Side-chain recognition of a GntR family regulator by a minibinder

The target was a GntR family transcriptional regulator from Thermotogota.

Target sequence: MWFGIDFHSSKPIYEQIKEKIKLLILSGKLREGDFVPSIRSLAENLEVNLNTVARAYRELVQEGVLEVKRGEGYIVSKVNMEKLQTQLEEKLRKVLEDCKKAGIPLERVLKLSKEVFGGDE

Starting binder sequence: GAEWDVDNDDYLIVRFEGSVYRIYFNKDGTATVKKFDKNDLTSPLEIIELSKLSDLQEDDLYMLLFLGASEEEFLEFLKKYEQ

Computed backbone of the complex, before any changes:
């Protein structure tokens, strides 16, 4: 059980796979040198096409997040954690800009943030 | 189509300068590779049956292709597992 895929999202499945793996790295659940599953094993677990996982893995290798250990599989590379965090922060910024354009009050955004991060104080 | 094009049979399309290959990953872990002339995709020029690949050997095949292996390197890989 690695993670779930939202099959109803407008976000392509291969992008969801990439994001979930990056979150596992950021959270410390996957570390440099840890093996990720084989392409087939993950595809079976997620119930997605082999080529979808293969595409995600290829792109993660191109980004320096995964590397190939020939004959042994794919492993987590030595990753720039600040770069991964910045990528996540950029997504947050874009959502917040949309909230502002839509007229959602800052007070509401702060309330939701407190709820997500572990509750009201 | 595109290299990542998947039809009803979950196959991989690999294109080289003069040839196109379709790789079918069978449920039992074996694979069937069909070679075509780039100008005639209706009848394969050659069919290569591969023995059962381990998950690691499948990973290696995908990586070989992702890194832009030559047709010669690709065929050398296939010979190792040809039935």
């Amino acid at each position: 059980m690695w993670f779930g895929i939202d099959f109803h999202s407008s976000k392509p499945i291969y992008e969801q796979i990439k994001e979930k793996i990056k979150l596992l790295i950021l959270s410390g659940k996957l570390r440099e040198g840890d093996f990720v599953p084989s392409i087939r094993s993950l595809a079976e677990n997620l119930e997605v096409n082999l080529n979808t996982v293969a595409r995600a893995y290829r792109e993660l290798v191109q980004e320096g997040v995964l590397e190939v250990k020939r004959g042994e599989g794919y492993i987590v590379s030595k990753v720039n954690m600040e770069k991964l965090q910045t990528q996540l922060e950029e997504k947050l910024r874009k959502v917040l800009e949309d909230c502002k354009k839509a007229g959602i009050p800052l007070e509401r955004v702060l309330k939701l943030s407190k709820e997500v991060f572990g509750g009201d104080e | 189509g595109a290299e990542w094009d998947v039809d009803n049979d979950d196959y991989l399309i690999v294109r080289f300068e003069g040839s196109v290959y379709r790789i079918y990953f069978n449920k039992d872990g074996t694979a069937t590779v069909k070679k075509f002339d780039k100008n005639d995709l209706t009848s394969p020029l050659e069919i290569i049956e591969l023995s059962k690949l381990s998950d690691l050997q499948e990973d290696d095949l995908y990586m070989l292709l992702f890194l832009g292996a030559s047709e010669e390197e690709f065929l050398e890989f296939l010979k190792k597992y040809e039935q």

All structures and outcomes were computed, with each effect inferred by comparing predicted interfaces rather than by measurement.

The first mutant was Val6→Pro/Asp10→Asn. In the binder's loop, Val6 rested against target Asn51, while Asp10 had no consistent contact. The mutant was predicted to fall far behind the starting design, which remained the current lead. It could not be placed reliably on the target. Proline may have distorted the loop, although the two substitutions were not separated.

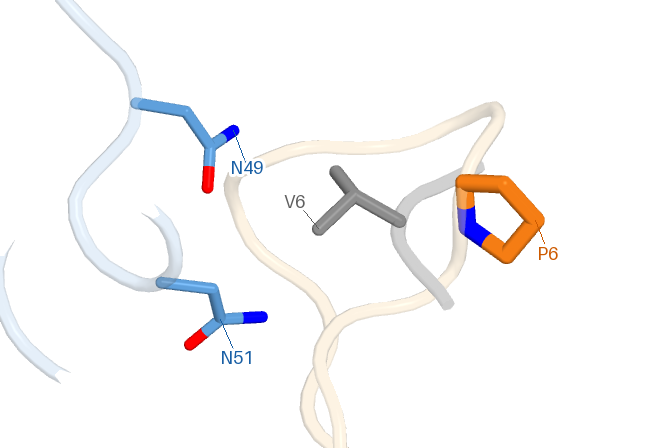
Val6→Pro overlaid on the earlier pose near target Asn49 and Asn51, with the old side chain gray, the new one orange and target residues blue. Only one of the repeated predictions is pictured each time, with dashes for its possible hydrogen bonds; the discussion ignores those that don't recur across predictions.

Asp5→Thr replaced a binder strand residue that only grazed target Asn51. Predicted binding was greatly diminished. No dependable binding mode emerged, and so faint a contact did not explain the loss.

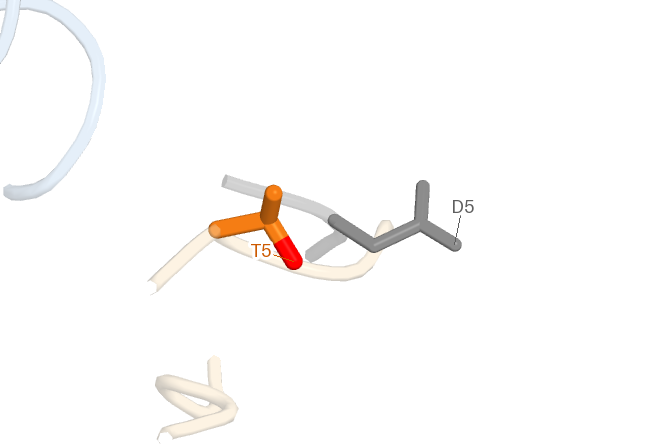
Asp5→Thr overlaid on the earlier pose, with no target residue near enough to draw.

Asp59→Glu/Phe66→Arg altered the binder's helix. Asp59 lay against target Ser38 and Tyr74, with hydrogen bonds to Tyr74 and the Ile39 backbone, and Phe66 covered target Ala54 and Arg58. Modeling suggested much looser binding, and the complex was uncertain. The longer glutamate may have disturbed a hydrogen bond, or the arginine may have been repelled by Arg58.

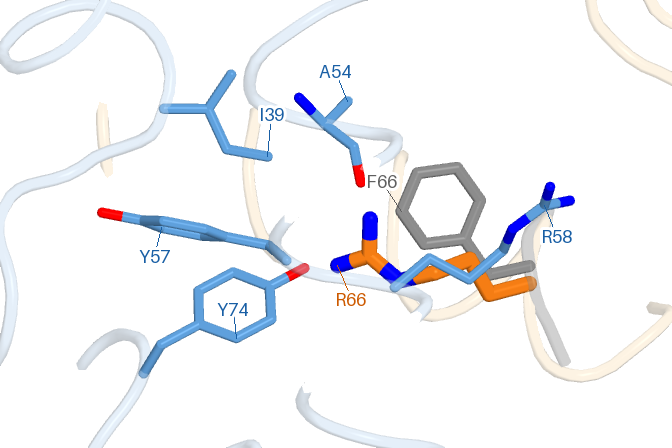
Phe66→Arg overlaid on the earlier pose near target Ala54, Tyr57 and Arg58.

Phe66→Ile changed only the binder's contact with target Ala54 and Arg58. The mutant was computed to underperform the current lead by a wide margin and had no well-defined placement. Hydrophobicity alone was evidently insufficient, perhaps because a short, branched side chain could not cover the same surface as a ring.

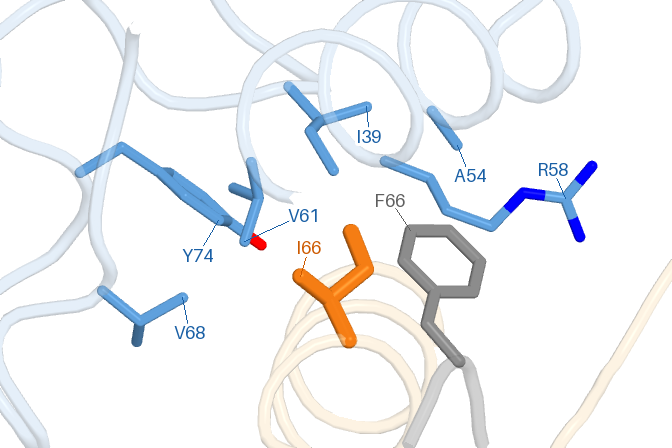
Phe66→Ile near target Ala54, Arg58 and Val61.

In Leu56→Glu/Phe66→Asp, the same phenylalanine was replaced together with binder Leu56, which touched target Gly71 and Glu72. Predicted binding was diminished, and the docking was unreliable. Glu56 may have repelled Glu72, and any attraction between Asp66 and target Arg58 apparently did not rescue the pair.

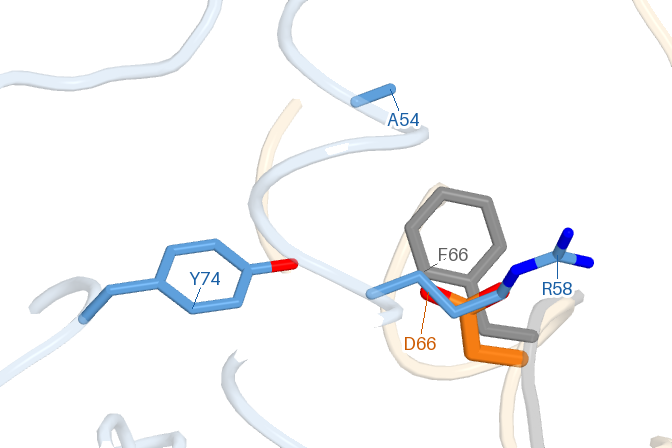
Phe66→Asp overlaid on the earlier pose near target Ala54, Arg58 and Tyr74.

Val6→Arg/Phe66→Arg exchanged the binder residues lying against target Asn51 and against Ala54 and Arg58. The model indicated far looser binding and offered no trustworthy complex. Two added positive charges probably suited this arginine-bearing target helix poorly, though the lost ring could also have been responsible.

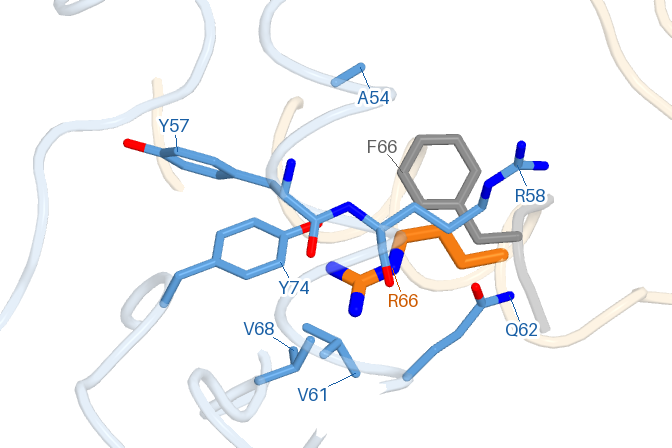
Phe66→Arg overlaid on the earlier pose near target Ala54, Arg58 and Val61.

Trp4→Glu removed the binder's other ring from target Ala54 and Arg58. The mutant was predicted to trail the current lead badly, and its position on the target was unresolved. In this background, the interface seemed to depend on the broad indole surface.

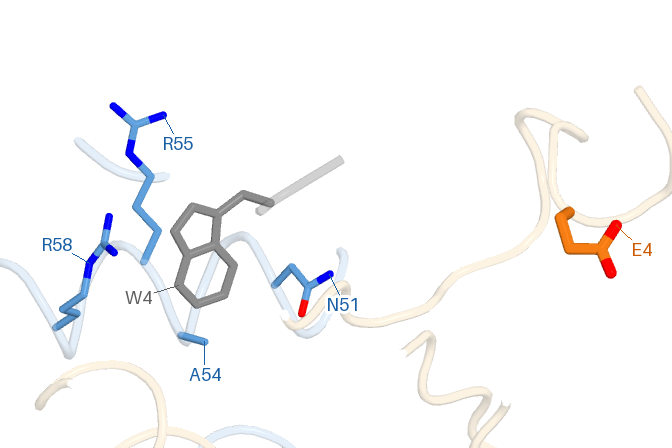
Trp4→Glu overlaid on the earlier pose near target Ala54, Arg55 and Arg58.

Asp60→Lys reversed the charge of a binder residue hydrogen-bonded to the backbone of target Gly71. Computed binding dropped sharply, with no credible arrangement of the chains. Lysine cannot accept a side-chain hydrogen bond as aspartate does, and it may also have been repelled by nearby target Arg70.

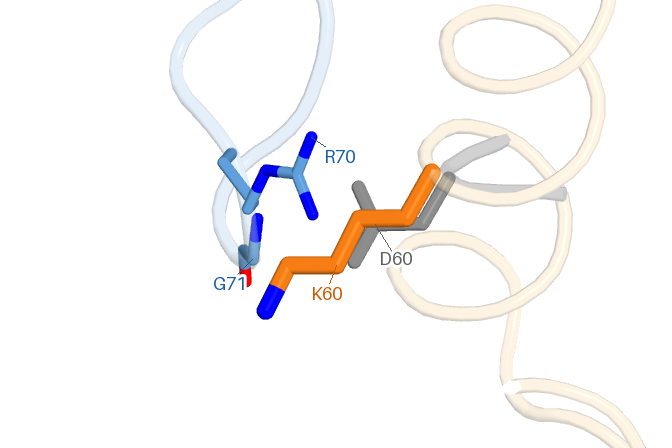
Asp60→Lys overlaid on the earlier pose near target Arg70 and Gly71.

Thr32→Ile/Leu56→Asn paired a binder strand position lacking regular target contact with the leucine beside target Gly71 and Glu72. The modeled complex suggested tighter binding, and this mutant became the current lead. Asn56 kept both contacts and added a hydrogen bond to the Gly71 backbone. A neutral amide plausibly suited this exposed loop, although Ile32, still without a contact, may have contributed indirectly.

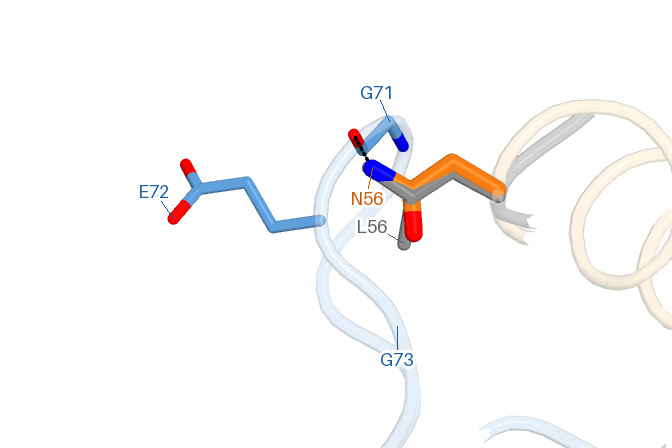
Leu56→Asn near target Gly71, Glu72 and Gly73.

Gly29→Arg added a side chain where a binder strand just brushed target Arg40. The mutant was predicted to outperform the current lead and replaced it. Arg29 lay against Arg40 despite their like charges. The added contact, or a less flexible backbone, presumably outweighed the repulsion.

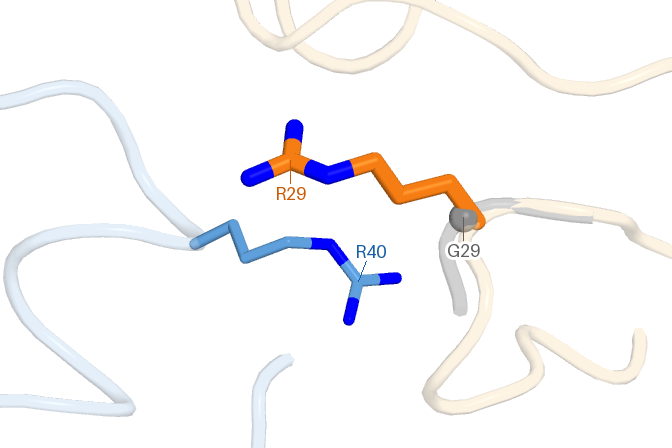
Gly29→Arg beside target Arg40.

Leu61→Ile/Leu65→Val changed two residues of the binder's helix that had no persistent target contact. Predicted binding was enhanced, and both substitutions were carried forward. Neither new residue engaged the target, but binder Asp59 now also leaned against target Ile39. The pair may have adjusted how the helix sat.

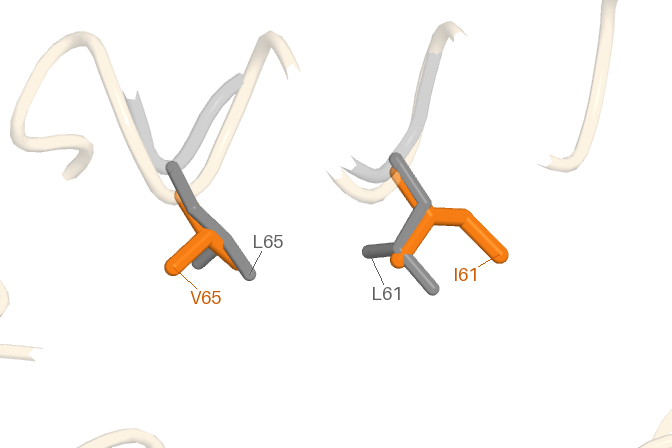
Leu61→Ile/Leu65→Val, with no target residue near enough to draw.

Val6→Thr/Phe66→Trp involved binder Val6, by then touching target Asn51 and Arg55, and Phe66, still over Ala54 and Arg58. Modeling suggested essentially unchanged binding, and the current lead was retained. Thr6 kept only Asn51, while Trp66 kept Arg58 and traded Ala54 for target Val61. Threonine's valine-like shape and the continued presence of a ring probably made the pair tolerable.

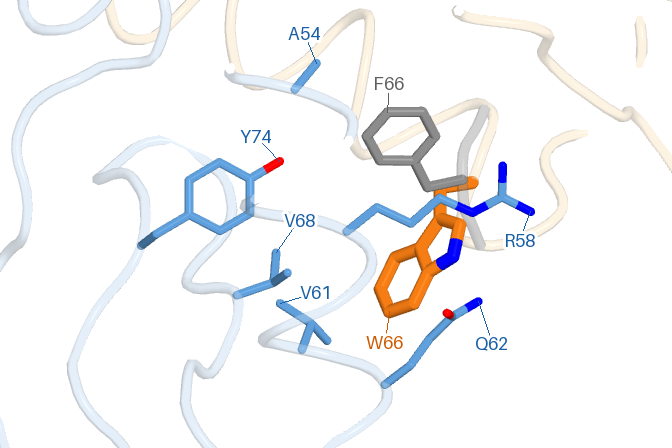
Phe66→Trp near target Ala54, Arg58 and Val61.

In Trp4→Tyr/Asp55→Thr, the outgoing binder tryptophan now rested only on target Arg58, and the aspartate touched and hydrogen-bonded to target Ser38. The mutant was predicted to underperform the current lead. Tyr4 kept the Arg58 contact and added a hydrogen bond, but Thr55 left Ser38 for target Arg40, and binder Arg29 no longer held its charge close to Arg40. Losing the Ser38 bond was a plausible cause, though it was not isolated.

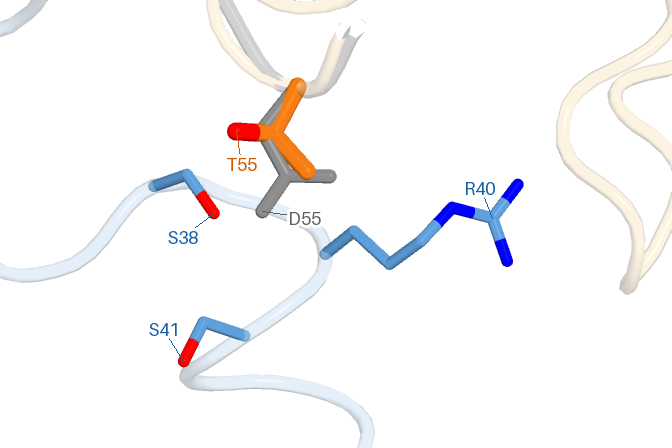
Asp55→Thr near target Ser38, Arg40 and Ser41.

Arg29→Thr shortened the binder side chain lying against target Arg40. Computed binding was preserved, and the current lead kept its arginine. Thr29 still touched Arg40, without the like-charge pairing. The earlier gain over glycine therefore seemed to come from having a side chain there, rather than from its charge.

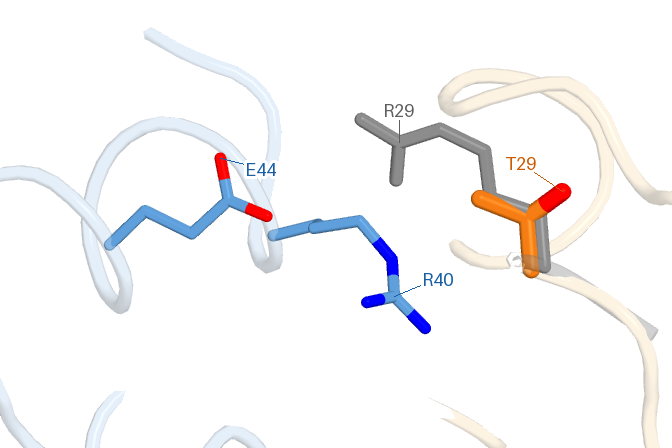
Arg29→Thr near target Arg40 and Glu44.

Trp4→Glu/Asp9→Asn replaced the binder's ring on target Arg58 and a loop aspartate that touched and hydrogen-bonded to target Asn49. The model indicated little change in binding, so neither substitution was adopted. Glu4 formed a salt bridge with Arg58, and Asn9 preserved both interactions with Asn49. Trp4→Glu alone had been very costly in the starting design. The improved interface may have relied less on the ring, although compensation by Asn9 could not be excluded.

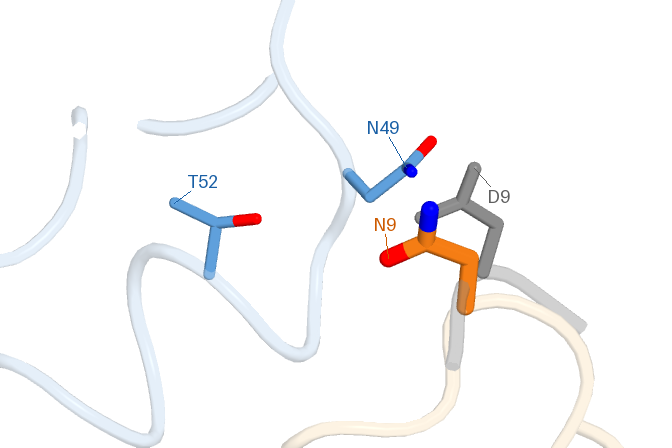
Asp9→Asn near target Asn49 and Thr52.

Leu67→Glu altered a residue of the binder's helix that scarcely reached target Arg70. The mutant was predicted to surpass the current lead and took its place. Glu67 formed a salt bridge with Arg70, and this charge pairing probably accounted for the gain.

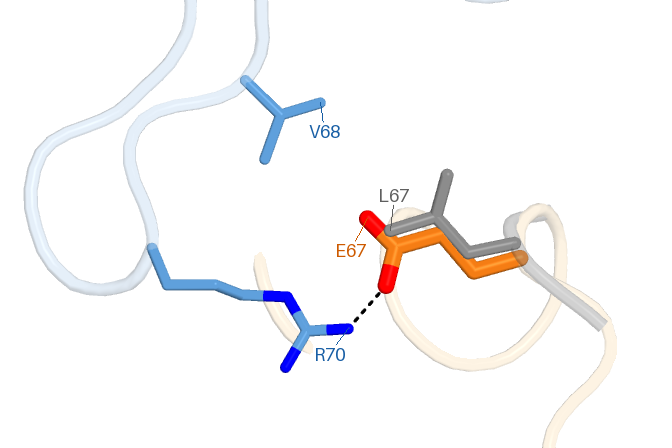
Leu67→Glu near target Val68 and Arg70.

Phe25→Gln/Met63→Tyr changed binder Phe25, which rested on target Leu50, and Met63, which nestled among target Val68, Arg70, Gly73 and Tyr74. Predicted binding was diminished, and the current lead stood. Gln25 still touched Leu50, but Tyr63 kept only Val68 and Arg70. Binder Trp4 gained contacts with target Asn51, Ala54 and Arg55, while binder Val6 lost Asn51 and the salt bridges from binder Asp7 to Arg55 and Glu67 to Arg70 disappeared. The rigid ring may have shifted the binder, or glutamine may have been a poor partner for leucine.

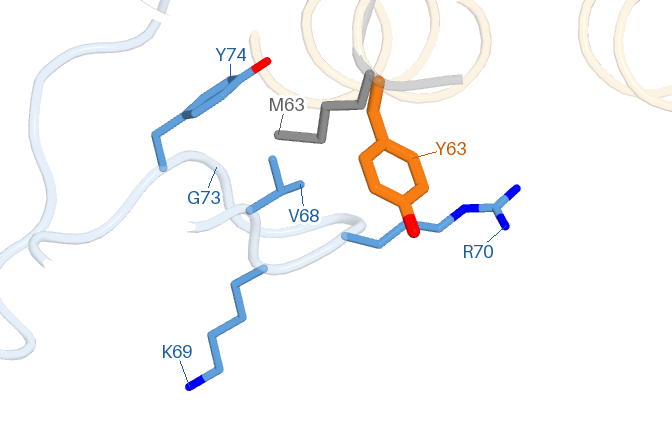
Met63→Tyr near target Val68, Arg70, Gly73 and Tyr74.

The best design overall carried Gly29→Arg/Thr32→Ile/Leu56→Asn/Leu61→Ile/Leu65→Val/Leu67→Glu. Its interface was modeled with confidence, and it was predicted to bind far better than the starting design.

Final binder sequence: GAEWDVDNDDYLIVRFEGSVYRIYFNKDRTAIVKKFDKNDLTSPLEIIELSKLSDNQEDDIYMLVFEGASEEEFLEFLKKYEQ

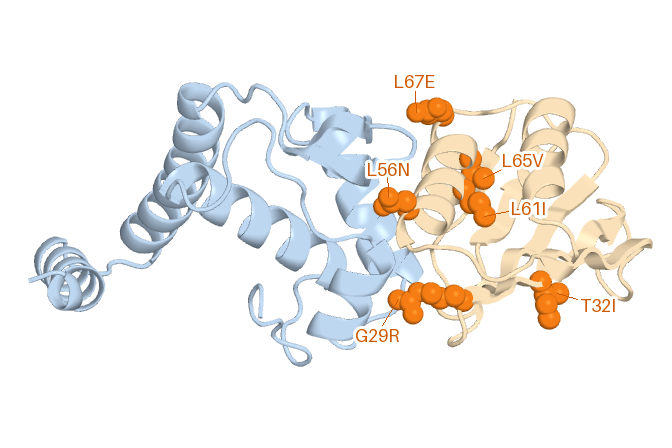
The final complex, with the target pale blue, the binder pale orange and side chains differing from the start shown as orange spheres.

The predictions favored a binder with an aromatic ring at position 66 over target Arg58 and Ala54, bordered by polar contacts. Binder Asp60 and Asn56 engaged the target's Gly71 backbone, Asp55 engaged Ser38, and Asp59 engaged the Ile39 backbone. Acidic binder residues met target arginines, with Glu67 at Arg70, Glu58 at Arg40 and Asp7 at Arg55, though only the first pairing was tested. Binder Tyr62, never varied, touched target Ile39 and Ala54 and hydrogen-bonded to Asn51.

Binder position 29 favored a side chain against target Arg40, either arginine or threonine. Position 6 appeared to suit a small branched residue, and position 4 was safest as tryptophan, accepting glutamate only in a later background. Flexible Met63 and nonpolar Phe25 were best retained, on the evidence of their joint replacement. The predictions argued against threonine at binder position 5, lysine at 60 and nonaromatic residues at 66, and, less certainly, against proline or arginine at 6, threonine at 55 and glutamate at 56 or 59.